The starting design is a nanobody whose three CDR loops rest on a set of strands and neighboring loops of its target, an invasion associated locus B family protein from Alphaproteobacteria.

Target sequence: MNGRAIFVSLFLLCGAAQAYSATKDDSVLIGPWKIEASFTKEQKFDRCMMSRMVDNGVEASFARDSAGTSLTMTSERWKLDSGKAYPVAFVAGKTSWKTDVTATADTVRVALTDERFNKALRNANRLEVRGAGSTITIPLDKSAAALERLDRCYQNNRNAGETNPFEAPKP

Starting nanobody: QVQLQESGGGLVQAGGSLRLSCKASGIDFFFYSMTWYRQAPGKERELVALIDGNGTTKTVDSVKGRFTISRDNVQNTVYLEMNNLKPEDTAVYYCNARRKLLGLDYWGQGTQVTVSS

Numbering runs sequentially along each chain, without an antibody scheme. In CDR1, F31 lies against target K34, S51, R52, M53 and E59, while D28 forms a salt bridge with target K34. CDR2 meets the target loops at G57, E76 and R77. In CDR3, R99 and K100 pair with acidic side chains, and L101 and L102 rest on the target strands.

All structures here are predicted, and every effect comes from a computed assessment of the interface rather than a measurement. Swaps always name binder residues, and each mutant is compared with the baseline, the best design up to that point.

We begin with F31N and S33T in CDR1, where the phenylalanine covers the target patch around M53 and the serine touches target E76. Predicted affinity falls sharply. The model cannot place this mutant reliably, so there are no new contacts to read. Losing the broad aromatic surface is a plausible cause, although the two swaps cannot be separated.

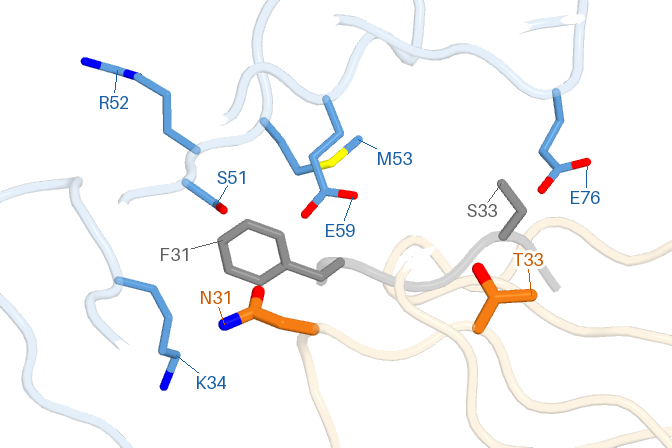
F31N and S33T near target K34, M53, E59 and E76, with old side chains in gray, new ones in orange and target residues in blue. Here and below, any dashes link polar atoms that lie close in one sampled model; the text counts only contacts that most of the models share.

The next mutant combines F31H with L101K, replacing the same phenylalanine and a leucine that lies against target E59, S61 and T72. It is strongly disfavored by the calculation, and its placement is again uncertain. Both swaps put a polar group where a hydrophobic one sat, and either could be responsible.

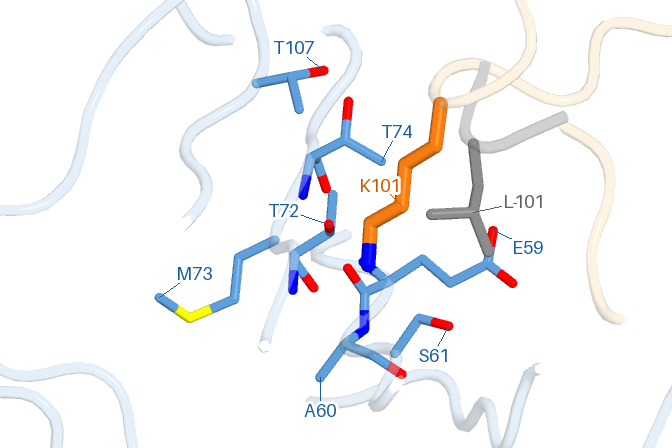
L101K beside target E59, S61, T72 and T74.

K100R changes a lysine that touches target E76 and forms a salt bridge with target D106. Predicted affinity is essentially unchanged, and the lysine stays. Arginine pairs with both acids, but the extra bridge brings no evident gain. Either positive side chain seems adequate here.

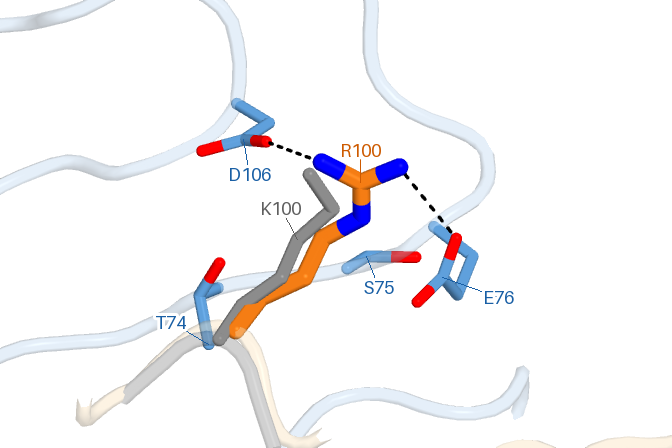
K100R with target E76 and D106.

Now take F31W with G53S. The phenylalanine sits on the target strands from K34 across to E59, and the glycine has no steady partner. This mutant is predicted to bind more tightly and becomes the baseline. Tryptophan keeps the same neighbors, while the new serine touches target M53. A larger ring or the added serine contact could each improve packing.

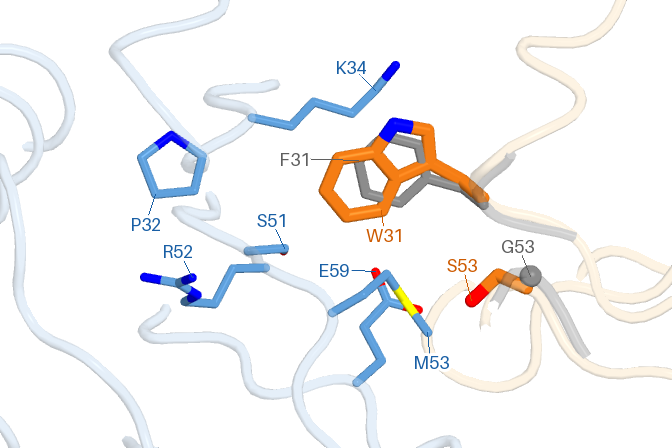
F31W and G53S around target K34, S51, R52, M53 and E59.

L101A trims the leucine resting on target E59, S61 and T72 to a methyl group. The mutant is predicted to bind much more weakly. Alanine reaches only target E59, and the binder shifts, gaining a hydrogen bond from S33 to target E76 but losing the contact between its S53 and target M53. Since this swap stands alone, we can infer that the leucine's bulk matters.

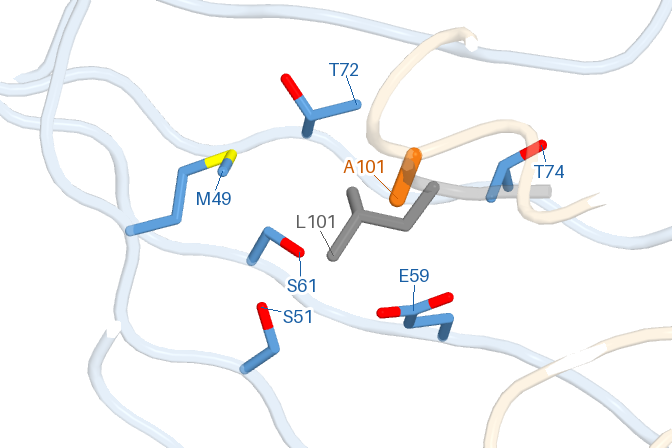
L101A over target E59, S61, T72 and T74.

In CDR2, T56W replaces a threonine that touches target R77. Predicted affinity rises, and the tryptophan joins the baseline. Its ring lies against both E76 and R77 of the target, probably offering these long side chains more surface than threonine can. The pose adjusts too. Binder S33 hydrogen-bonds to target E76, binder D52 touches that same glutamate, and L101 trades target S61 for T74. Contacts from binder S53 to target M53 and from K100 to target E76 drop out.

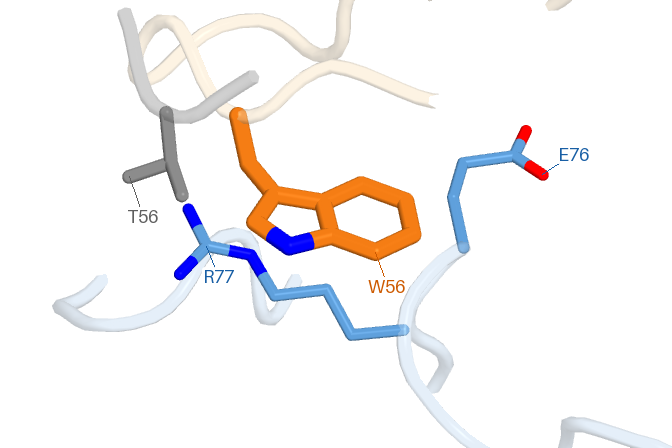
T56W against target E76 and R77.

Consider N54L with R99E. The asparagine only grazes the target stretch from M53 to G57, along with R77. The arginine forms salt bridges with target E36 and E59, despite lying near the positive target K34. The calculation disfavors this pair. In a shifted pose, leucine packs against target M53 and G57, but the new glutamate has no salt bridges and sits close to target E59. Charge repulsion is the likelier explanation, though neither swap is isolated.

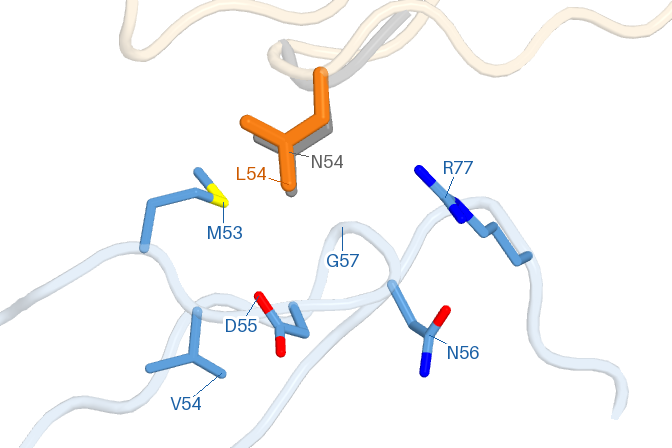
N54L near target M53, N56, G57 and R77.

W31F and L102R come next. The tryptophan covers the target patch around M53, and the leucine touches target M49. This mutant is favored by the calculation, and both swaps carry forward. The restored phenylalanine keeps the same partners, while arginine retains target M49 and adds a salt bridge to target E36. As the pose moves, binder N54 hydrogen-bonds to the backbone of target N56 and G57, and R99 packs against target K34. Any of these additions may help, so the gain belongs to the pair.

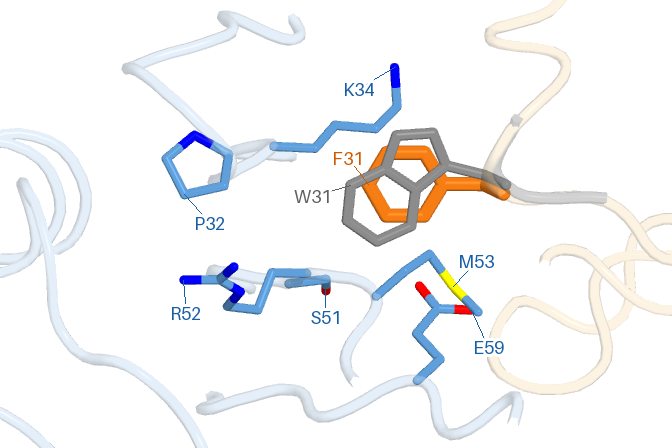
W31F among target K34, S51, R52, M53 and E59.

N54D with R102M alters the asparagine bonded to that target backbone and the arginine that meets target E36 and M49. Predicted affinity holds about level, so the baseline stands. Aspartate keeps the bond to target N56, loses the one to G57 and pairs with target R77. Methionine touches both of the arginine's partners without a salt bridge. Gains and losses may cancel, or neither swap may matter much.

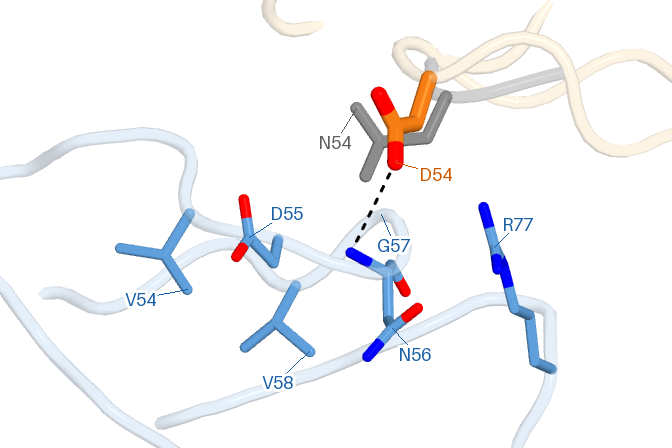
N54D beside target N56, G57 and R77.

S33R replaces the small serine that hydrogen-bonds to target E76. The mutant is predicted to bind more weakly. Arginine does form a salt bridge with that glutamate, but the binder moves, and L50 and D52 lose their packing against it while K100 loses its own bridge to it. The long side chain apparently crowds a site that is already well served. A new ion pair can cost more than it adds.

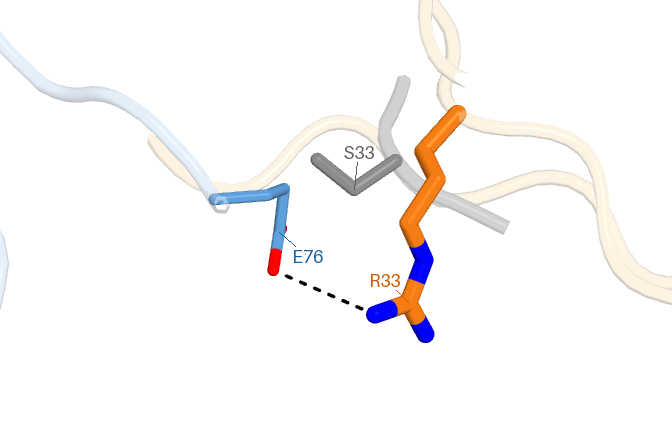
S33R next to target E76.

L101K, this time alone, replaces the leucine now lying across target E59, S61, T72 and T74. Predicted affinity drops steeply, and no dependable pose emerges. Although target E59 offers an opposite charge, lysine probably fits this mostly uncharged patch poorly and pays a price for shedding water. The swap could therefore account for the earlier F31H and L101K result by itself.

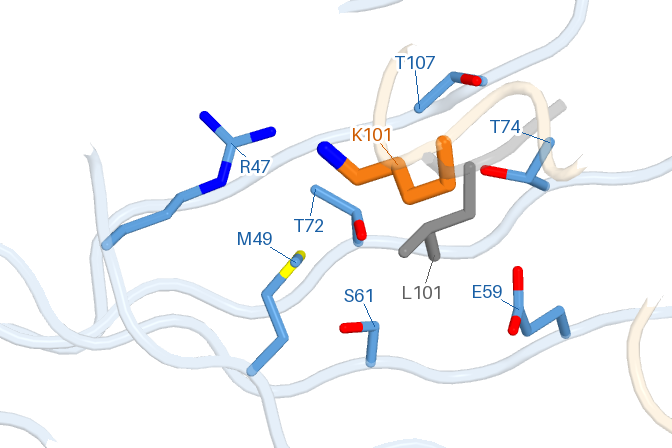
L101K among target M49, E59, S61, T72 and T74.

L101R with R102N changes that leucine together with the arginine on target E36 and M49. The calculation strongly disfavors the combination. The new arginine bridges to target E36 and E59 and touches M49, leaving target S61, T72 and T74 behind, while asparagine finds no steady partner. As with alanine and lysine, the likely lesson is that leucine's packing is hard to replace, though the asparagine may add to the loss.

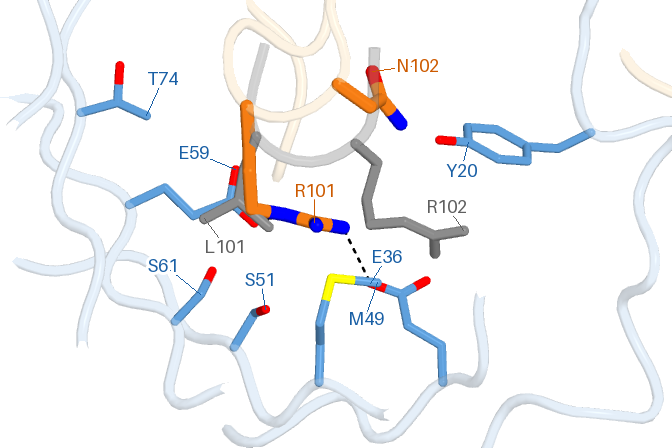
L101R and R102N near target E36, M49, E59, S61 and T74.

R99N shortens and neutralizes the arginine that packs against target K34 and pairs with target E36 and E59. Predicted affinity falls. Asparagine manages a hydrogen bond to target E59. Binder R102 leaves target M49 to bridge to E59 and hydrogen-bond to S51, coming close to target K34 as it does. This partial substitution suggests that the acidic pair draws in a positive charge, and that position 99 is well placed to supply it.

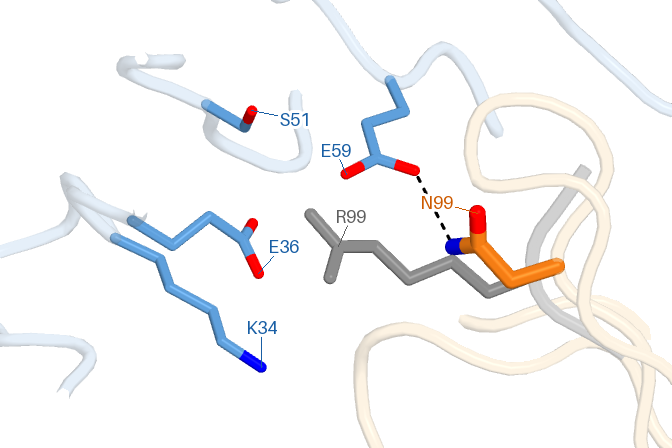
R99N with target K34, E36, S51 and E59.

Next, W56D is paired with D105G. The tryptophan lies on target E76 and R77, whereas the aspartate has no lasting target contact. The mutant is predicted to bind far more weakly and cannot be positioned with confidence. Removing the ring and putting a negative charge near target E76 is a reasonable explanation, but glycine could also loosen CDR3.

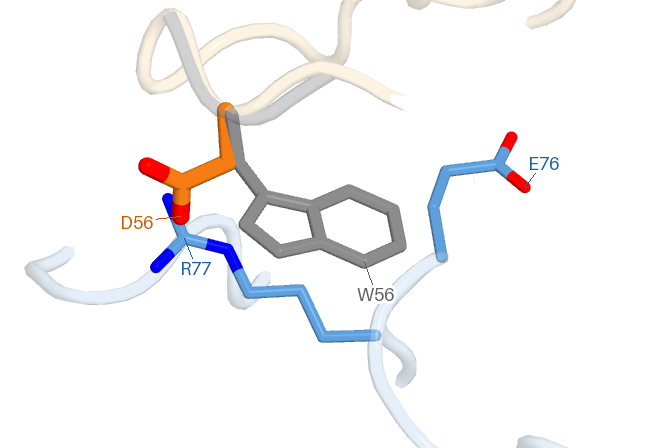
W56D beside target E76 and R77.

F31T and S53E replace the phenylalanine on the target strands and a serine that only brushes target M53. Predicted affinity falls a long way, with no trustworthy pose. Threonine, like asparagine and histidine, lacks a large hydrophobic ring, which may be the common problem. Each of those swaps has a companion, however, and here the added glutamate could be harmful too.

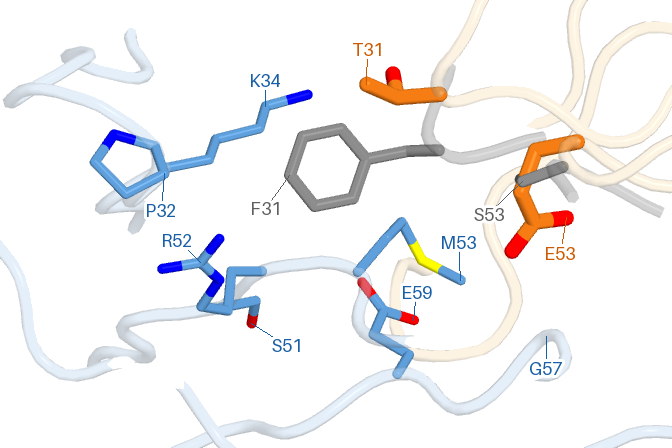
F31T and S53E around target K34, R52, M53, G57 and E59.

N54R with R99G changes the asparagine bonded to the backbone of target N56 and G57, and the arginine paired with target E36 and E59. This mutant is heavily disfavored by the calculation, and its pose is unresolved. Glycine cannot supply those salt bridges, and the new arginine may be unwelcome near target R77. Both explanations remain inferences.

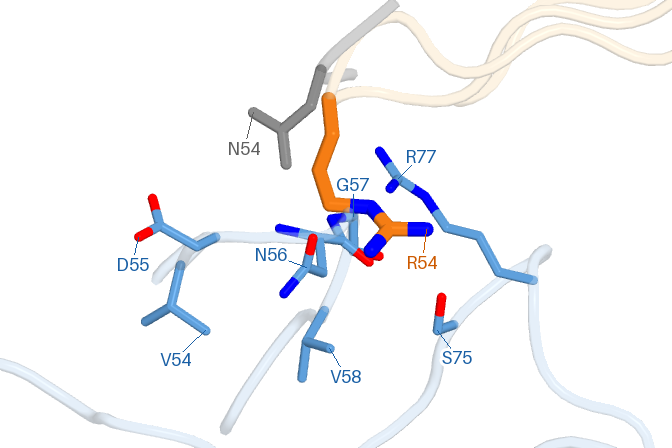
N54R near target D55, N56, G57 and R77.

R99P and Y106E replace that same bridging arginine and a binder tyrosine that just skims target I6. The pair is predicted to bind much more weakly, without a credible placement. Proline removes the charge and constrains the CDR3 backbone, which could explain the result, although a contribution from the glutamate cannot be excluded.

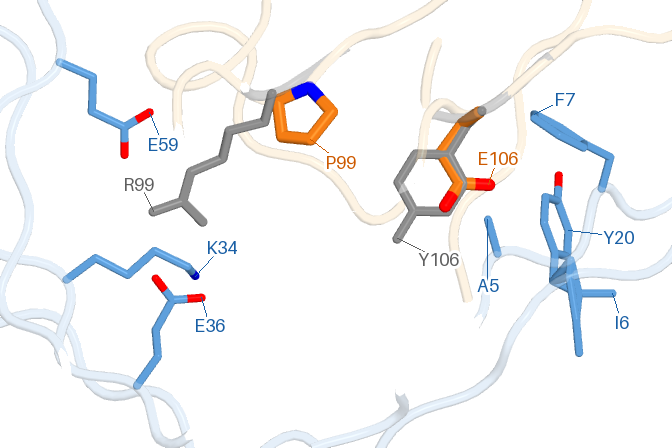
R99P and Y106E with target I6, K34, E36 and E59.

F30V with R102L changes a phenylalanine resting on target M53 and the arginine that meets target E36 and M49. The calculation has no clear preference, and the baseline is retained. Valine makes only glancing contact with target M53, and leucine keeps target M49 but gives up E36. Binder N54 also loses its bond to target N56, and R99 its packing on target K34. The contacts do not explain why these losses cost so little, but the salt bridge from position 102 appears dispensable.

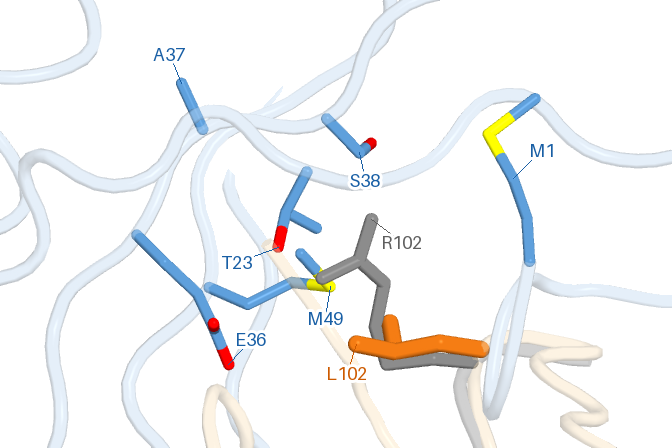
R102L near target E36, S38 and M49.

The best design overall is the baseline reached with W31F and L102R. It differs from the start by G53S, T56W and L102R, with position 31 back to phenylalanine. It is predicted to bind much more tightly than the starting nanobody, and its interface is modelled with confidence.

Final nanobody: QVQLQESGGGLVQAGGSLRLSCKASGIDFFFYSMTWYRQAPGKERELVALIDSNGWTKTVDSVKGRFTISRDNVQNTVYLEMNNLKPEDTAVYYCNARRKLRGLDYWGQGTQVTVSS

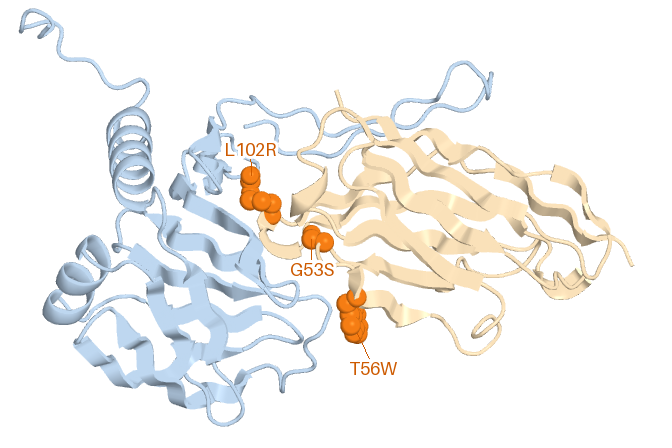
The final complex, with the target in pale blue, the binder in pale orange and side chains that differ from the start as orange spheres.

On the target strands, the predictions favor leucine at binder position 101, lying across target E59, S61, T72 and T74. Alanine and lysine there each bring a large predicted loss. They favor arginine at 99, paired with target E36 and E59, and a large aromatic at 31 on the patch around target M53, although the evidence for 31 comes entirely from paired swaps. Position 102 is more forgiving, with arginine, methionine and leucine all reaching target M49 in comparable designs.

At the target loops, the predictions favor tryptophan at binder position 56 against target E76 and R77, a small serine at 33, and either lysine or arginine at 100 facing target E76 and D106. Asparagine or aspartate at 54 can hydrogen-bond to the target backbone. What they disfavor is shrinking or charging the main hydrophobic contacts, removing the positive charge at 99, and crowding target E76 for the sake of another salt bridge.